The binder, a nanobody (VHH), covers a patch of helix, strand and loop on a DUF2787 domain-containing protein from Gammaproteobacteria. The structures and binding effects described here all come from evaluating computer models, not from measurement.

Target sequence: MNQAANLAMFAYKRAKPSHQLIELVKRSIGDVNYRGRITIRFQDSSYHPKGGGFHPVSITVEVKGSHIDLMEITDLIYEETGTPELVPDLAFDFANDVAFARFSGWLGMYLQETTELYGMWECNFIAYVEMSAYDQVQVKYS

Starting binder: QVQLVESGGGLVQPGRSLRLSCAASGYFFRYYNMAWYRQAPGKQRELVASIFHDDVTKYADSVKGRFTISRDNGKNTVYLQMNSLKPEDTAVYYCNVLFQDYWGQGTQVTVSS

Backbone model:
């Protein structure tokens, strides 16, 4: 009885980064002797309000010695209305256990729908990195 | 889990057209990048066309200019308009979220005289 209930609870896990994503972050940061926040920005220089391309992705981590905590991932999009500017389209805030979707607002990351969204988003992102879709990868230290 | 049902396949003569439909479920459909794949007998499944959630489209070289992918987020539906069909377009066509690794039955397209 309790094991079946535990397995059911276990089936509805929070969205979490894959090993592939963690390894990508480690490769992007490299061997830096730094403590604090690091933001990695993946960009397609051809991405333009009217030209298409791959959305910029921002990944923020906290470095504490040899330990790295994933804090947030943001996928940015040019807003079609008004002056074209990059705004968050999707954001996954692991520090606060919430996600943002531009047309749905903020939702808990423990929800099945949010977990599925993150999984599908991450799968696409990793594939884009493997295809060399991002020709600019910038590391910013805070 | 997103459920996907393809339809619209059939037997047509070369040079004719078909329109495939993909009915999708899912609260976040509008955020999914969607794709059509095809698999001919004895061949690996290949990406035919993709449409991103911001409506950017991409096509395999073999179908550029003949096929058009589109989406209707209000109906949770993706379409593939296939014009100027050739015998080499004969395949089972599958709709999926781009780069996902689960597959339904697909819809058969046969282009033959």
């Amino acid at each position: 009885m309790n094991q079946a209930a535990n397995l059911a609870m276990f089936a509805y896990k929070r969205a979490k980064p894959s090993h592939q994503l963690i390894e990508l972050v480690k490769r992007s940061i490299g061997d830096v002797n730094y403590r604090g926040r690091i933001t990695i920005r993946f960009q397609d220089s051809s991405y333009h309000p009217k030209g298409g391309g791959f959305h910029p992705v921002s990944i923020t981590v906290e470095v504490k010695g040899s330990h790295i905590d994933l804090m947030e991932i943001t996928d940015l999009i040019y807003e079609e209305t008004g002056t074209p500017e990059l705004v968050p389209d999707l954001a996954f805030d692991f520090a606060n256990d919430v996600a943002f979707a531009r047309f749905s607002g903020w939702l808990g990351m423990y929800l099945q729908e949010t977990t599925e969204l993150y999984g599908m988003w991450e799968c696409n992102f990793i594939a884009y990195v493997e295809m060399s879709a991002y020709d600019q990868v910038q590391v910013k230290y805070s | 889990q997103v459920q996907l049902v393809e339809s619209g396949g059939g037997l047509v003569q070369p040079g004719r057209s078909l329109r495939l439909s993909c009915a999708a479920s899912g609260y976040f459909f509008r955020y999914y990048n969607m794709a059509w794949y095809r698999q001919a007998p004895g061949k690996q499944r290949e990406l035919v066309a993709s449409i991103f959630h911001d409506d950017v489209t991409k096509y395999a070289d073999s179908v550029k200019g003949r096929f058009t992918i589109s989406r209707d987020n209000g109906k949770n539906t993706v379409y593939l308009q296939m014009n100027s069909l050739k015998p080499e377009d004969t395949a089972v066509y599958y709709c999926n979220v781009l780069f996902q690794d689960y597959w339904g039955q697909g819809t058969q397209v046969t282009v033959s005289s």

Residues are numbered sequentially along each chain, not by an antibody scheme. The starting binder meets the target through all three binding loops (CDR1, CDR2 and CDR3) and is the first lead.

## Variant 1: position 100

Is Q to L at position 100 predicted to make the binder–target association less stable?

Result: Yes, the modelled association becomes less stable. Q100 in CDR3 rests against target M120, whereas the leucine variant cannot be placed reliably. Leucine might seem a natural partner for methionine, but the polar amide may suit this spot better.

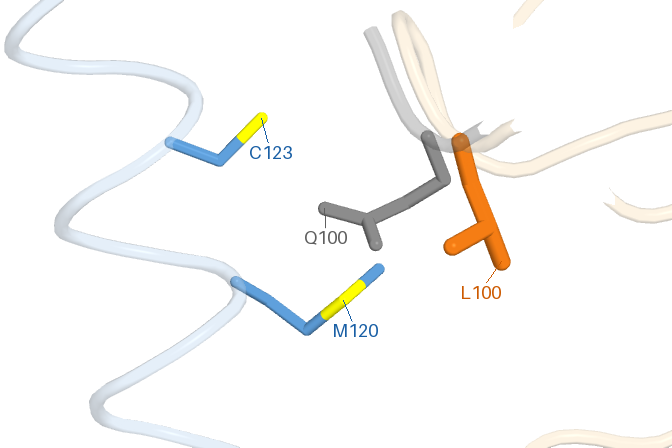
Q to L at position 100 near target M120 and C123, with the old side chain gray, the new one orange and target residues blue. In every panel, a dashed line is a polar contact in that particular model; the text follows the consensus of the predictions, so the two can differ.

## Variant 2: position 100

What is the expected effect on binding of Q to I at position 100?

Result: It is expected to diminish binding greatly. No dependable pose emerges to replace the glutamine's contact with target M120. Like leucine, isoleucine removes the amide, and its branch close to the backbone may fit even less well.

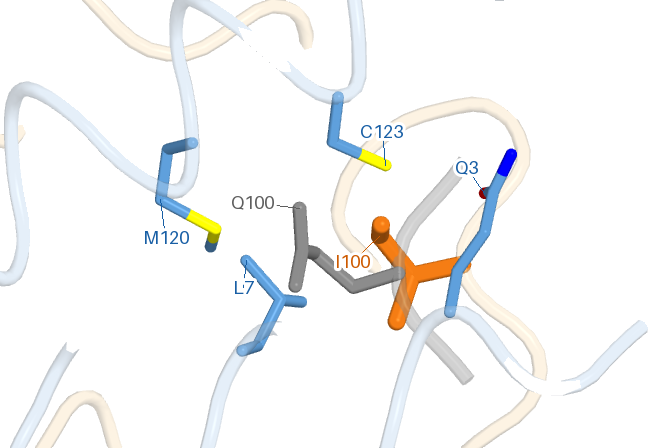
Q to I at position 100, with target Q3, L7, M120 and C123.

## Variant 3: position 28

Would F to H at position 28 make predicted binding weaker or stronger?

Result: Weaker, most likely. F28 in CDR1 lies against target L107, E113 and L117, while the histidine variant's placement is uncertain. A smaller, more polar ring is probably a poorer match for the two leucines.

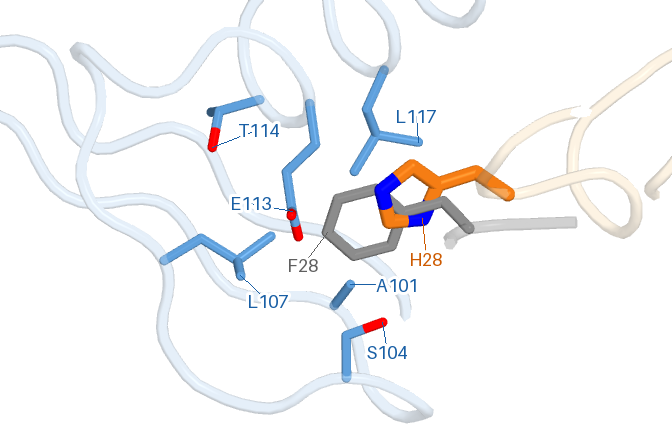
F to H at position 28, with target residues including L107, E113 and L117.

## Variant 4: position 32

After Y to L at position 32, does the modelled binder hold the target more or less avidly?

Result: Apparently neither; predicted binding looks about the same. Y32 in CDR1 touches target L117 and M120, and leucine keeps only M120. Binder Y31 loses its hydrogen bond to the target F103 backbone, but binder N33, F52 and D54 gain packing on target Y128, M131 and F54, respectively. These shifts may offset one another, and the lead keeps its tyrosine.

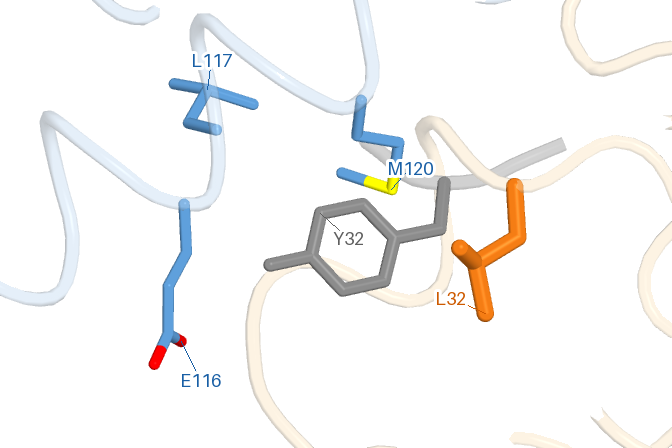
Y to L at position 32, with target E116, L117 and M120.

## Variant 5: position 97

Is the target predicted to be bound less tightly after V to D at position 97?

Result: Yes, much less tightly in the model. V97 in CDR3 sits against target M120, and aspartate leaves no convincing pose. Burying a charge beside methionine is probably costly.

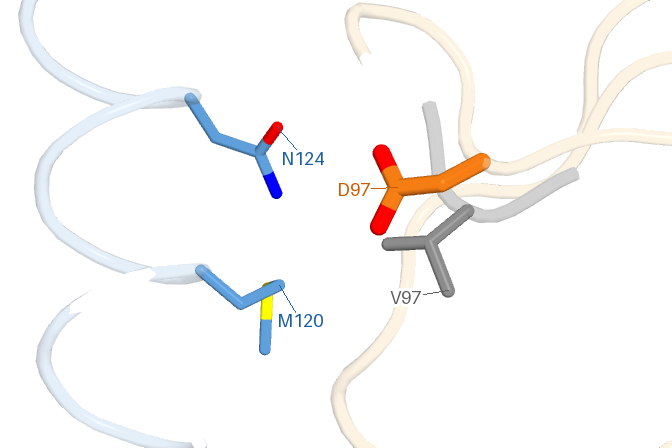
V to D at position 97, with target M120 and N124.

## Variant 6: position 27

Does Y to F at position 27 destabilize the modelled association?

Result: Yes, it is predicted to be far less stable. Y27 in CDR1 only grazes target S104 and E113, yet the phenylalanine variant has no reliable placement. Such light contacts do not explain the drop, though the missing hydroxyl may matter in these polar surroundings.

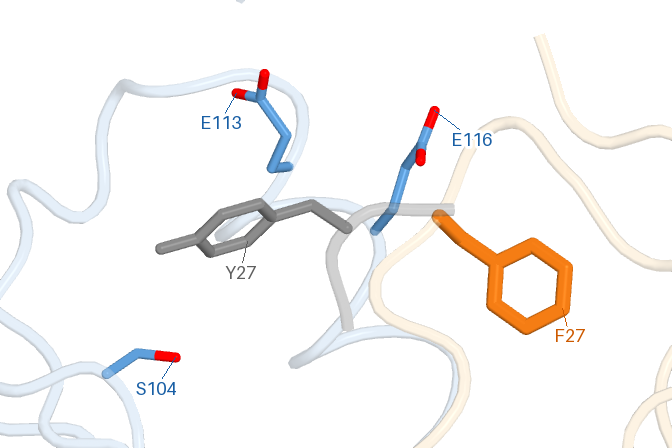
Y to F at position 27, with the variant laid onto the earlier design's pose near target S104, E113 and E116.

## Variant 7: position 32

How is Y to D at position 32 expected to affect binding?

Result: It is expected to diminish binding sharply. Tyrosine covers target L117 and M120, while aspartate yields no trustworthy pose. Since leucine is tolerated, the likely trouble is a short, charged side chain on a greasy surface, perhaps compounded by nearby target E116.

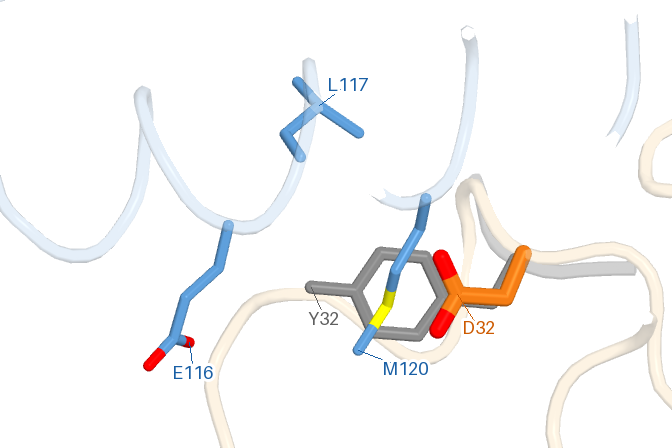
Y to D at position 32, with the variant overlaid on the earlier design's pose near target E116, L117 and M120.

## Variant 8: position 31

Would the variant with Y to K at position 31 bind more weakly or more strongly than the current lead?

Result: Far more weakly, according to the prediction. Y31 in CDR1 nestles against target L90, A101 and L117 and hydrogen-bonds to the backbone of target R102 and F103. With lysine, the pose is uncertain. A flexible, charged chain probably cannot reproduce that mix of ring packing and hydrogen bonding.

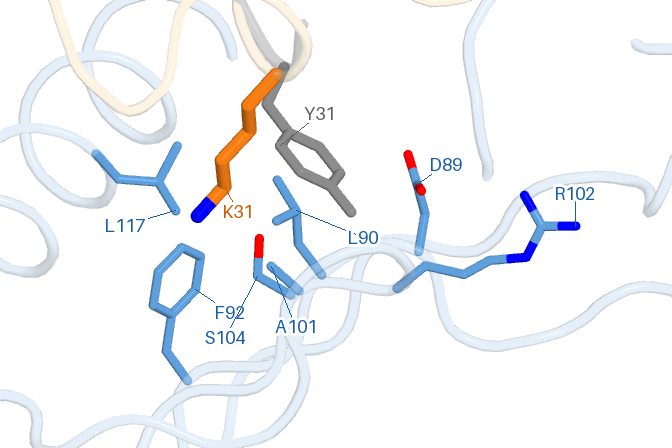
Y to K at position 31, with the variant laid onto the earlier design's pose near target L90, A101, R102 and L117.

## Variant 9: position 54

After D to E at position 54, is binding predicted to be more or less avid?

Result: Much more avidly bound, the model suggests. Binder D54 in CDR2 packs only against target H55. Glutamate keeps that contact, reaches target F54 and Y128, and hydrogen-bonds to Y128. Binder F52 also gains target M131 and binder V56 gains target F54, although binder Y31 loses its bond to the target F103 backbone. The extra methylene seems to supply useful reach with the same charge. This variant becomes the current lead.

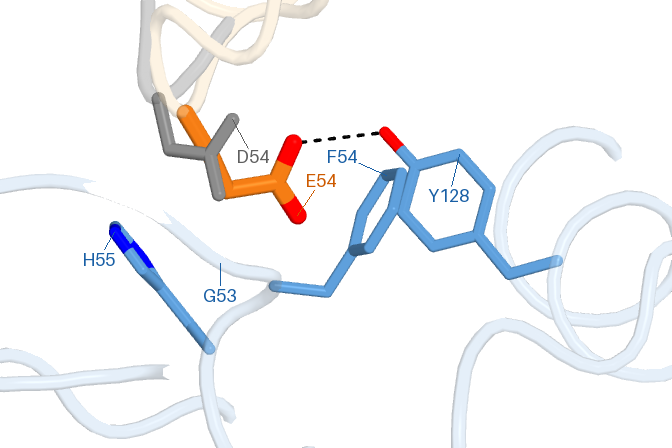
D to E at position 54, with the old binder laid onto the new pose near target G53, F54, H55 and Y128.

## Variant 10: position 99

Will the modelled target be bound less tightly after F to V at position 99?

Result: Yes, less tightly, by prediction. F99 in CDR3 lies on target A127 and Y128, and valine trades both for target C123. It is probably too short to cover the same stretch of helix.

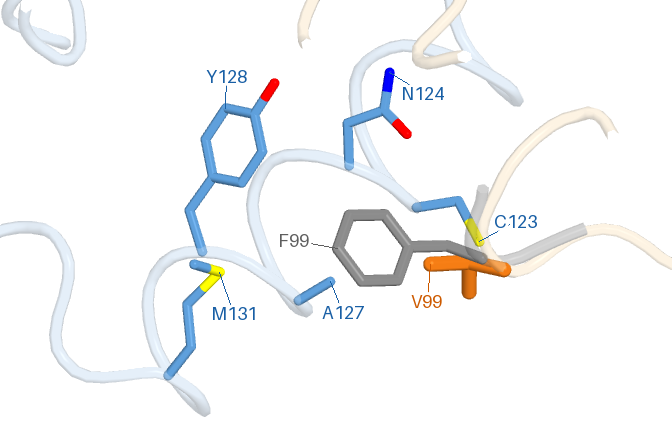
F to V at position 99, with target residues including C123, A127 and Y128.

## Variant 11: position 56

Does V to T at position 56 make the predicted association less stable?

Result: Yes, the computed stability falls steeply. V56 in CDR2 packs against target G53 and F54, while threonine merely brushes G53. Binder F52 loses target M131, and binder E54 loses both target F54 and its hydrogen bond to Y128. The two side chains are similar in shape, so replacing a methyl with a hydroxyl probably unsettles this cluster.

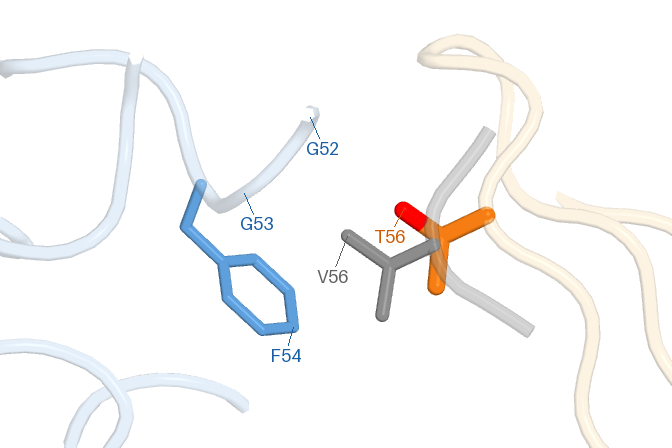
V to T at position 56, with target G52, G53 and F54.

## Variant 12: position 33

What effect on binding is expected from N to L at position 33?

Result: Binding is expected to diminish greatly. In the current lead, N33 in CDR1 hydrogen-bonds to target N124 and Y128 and packs against Y128. The leucine variant cannot be positioned with confidence. Lost hydrogen bonds or added bulk could be responsible.

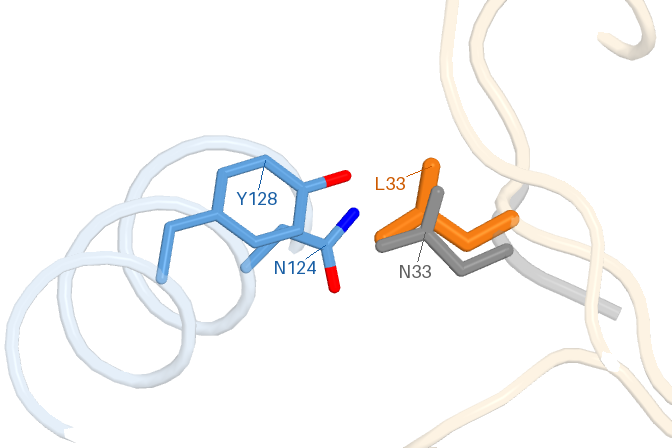
N to L at position 33, with target N124 and Y128.

## Variant 13: position 33

Would N to A at position 33 make predicted binding weaker or stronger?

Result: Probably neither; the predictions are roughly equal. Alanine gives up both hydrogen bonds and scarcely reaches target N124 and Y128. Binder E54 also loses target F54, H55 and its bond to Y128. In exchange, the binder Y31 backbone bonds to target N124, binder H53 meets target H55, and binder V56 meets target G52. Asparagine's bonds thus appear replaceable, which points to bulk as leucine's problem. The lead retains N33.

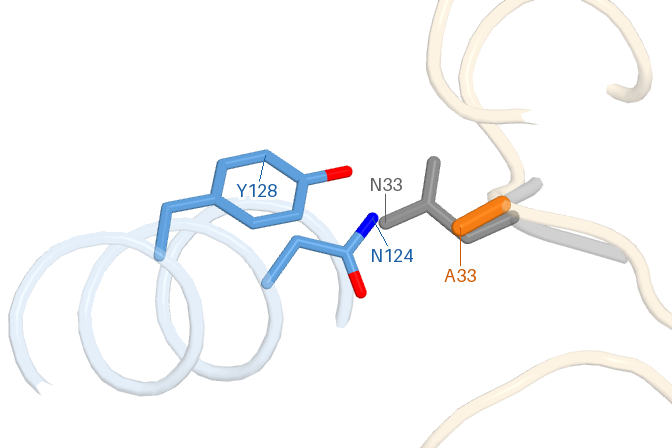
N to A at position 33, with target N124 and Y128.

## Variant 14: position 52

After F to Y at position 52, does the binder hold the target more or less avidly in the model?

Result: More avidly, the prediction indicates. Both rings at this CDR2 position pack against target F54, Y128 and M131. The unchanged contacts do not explain the gain, though the hydroxyl may suit a partly exposed edge. This variant becomes the current lead, carrying E54 and Y52.

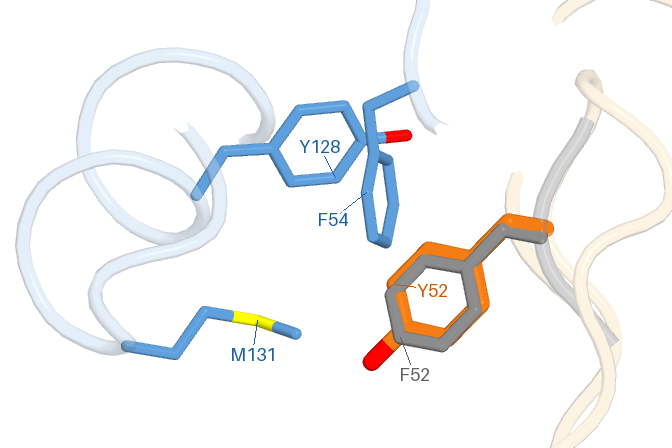
F to Y at position 52, with target F54, Y128 and M131.

## Variant 15: position 28

Is the target expected to be bound less tightly after F to Y at position 28?

Result: Yes, less tightly in the model. Tyrosine keeps phenylalanine's contacts with target E113 and L117 but loses L107. Together with the histidine result, this suggests that the site prefers a wholly nonpolar ring.

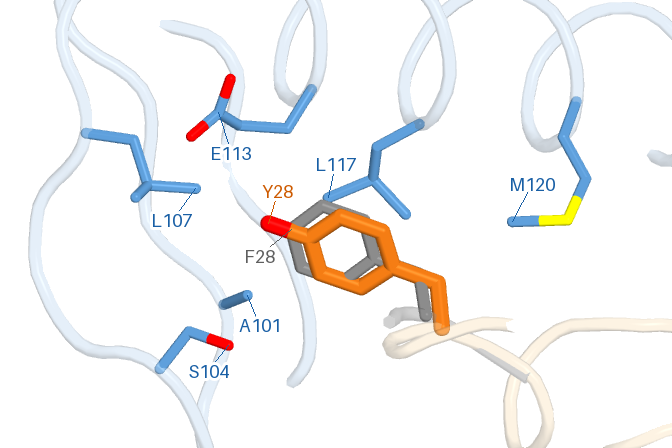
F to Y at position 28, with target residues including L107, E113 and L117.

## Variant 16: position 32

Is Y to S at position 32 predicted to destabilize the association?

Result: Yes, the modelled association becomes less stable. Tyrosine packs against target M120, which serine hardly reaches, and binder Y27 loses a hydrogen bond that it makes to target S104 in the current lead. With leucine tolerated and aspartate disfavored, the position appears to need hydrophobic bulk.

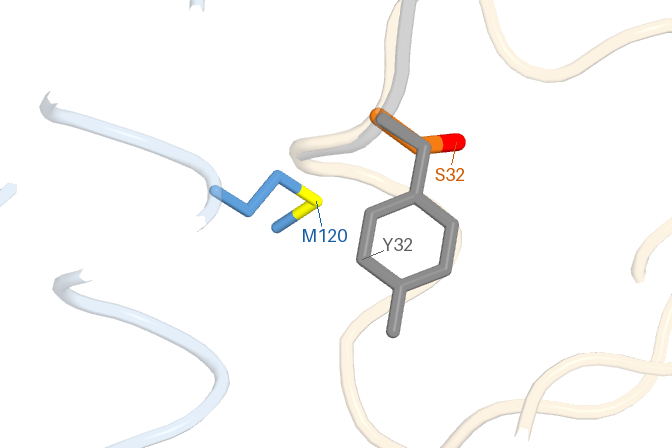
Y to S at position 32, with target M120.

## Variant 17: position 98

What is L to A at position 98 expected to do to binding?

Result: It is expected to diminish binding. Either side chain at this CDR3 position only skims target N124. Binder N33 gains a hydrogen bond to N124, but binder F99 loses its packing on target Y128. Leucine may therefore act indirectly, supporting the loop that positions F99.

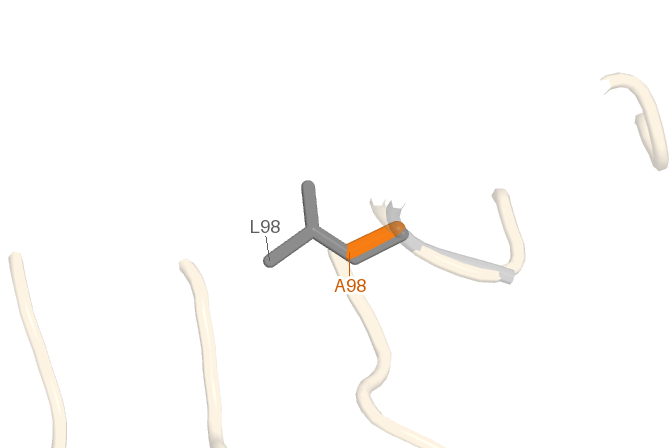
L to A at position 98, with no target residue close enough to be drawn.

## The best design

The best design is variant 14, which combines D to E at position 54 with F to Y at position 52. It is predicted to bind far better than the starting binder, and its modelled interface is moderately confident.

Final binder: QVQLVESGGGLVQPGRSLRLSCAASGYFFRYYNMAWYRQAPGKQRELVASIYHEDVTKYADSVKGRFTISRDNGKNTVYLQMNSLKPEDTAVYYCNVLFQDYWGQGTQVTVSS

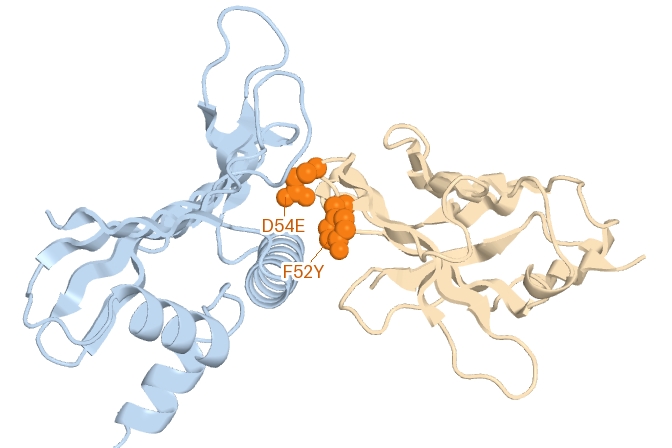
The whole final complex, with the target pale blue, the binder pale orange and the side chains that differ from the start as orange spheres.

## What this target wants

On the target patch formed by L90, L107, L117 and M120, the predictions favor hydrophobic and aromatic side chains: binder F28, Y31, V97 and a bulky residue such as tyrosine or leucine at 32. They also favor keeping the hydroxyl of binder Y27, which bonds to target S104 in the final model.

Around target F54, H55, Y128 and M131, they favor binder Y52, the longer reach of E54 and a nonpolar V56, although E54 lies close to the like-charged target D75. Binder F99 covers target A127 and Y128, perhaps supported by binder L98, and binder position 33 suits a compact asparagine or alanine.

The predictions disfavor charges at binder positions 31, 32 and 97, added polarity at 28 and 56, small replacements at 32, 98 and 99, leucine at 33, and leucine or isoleucine in place of Q100.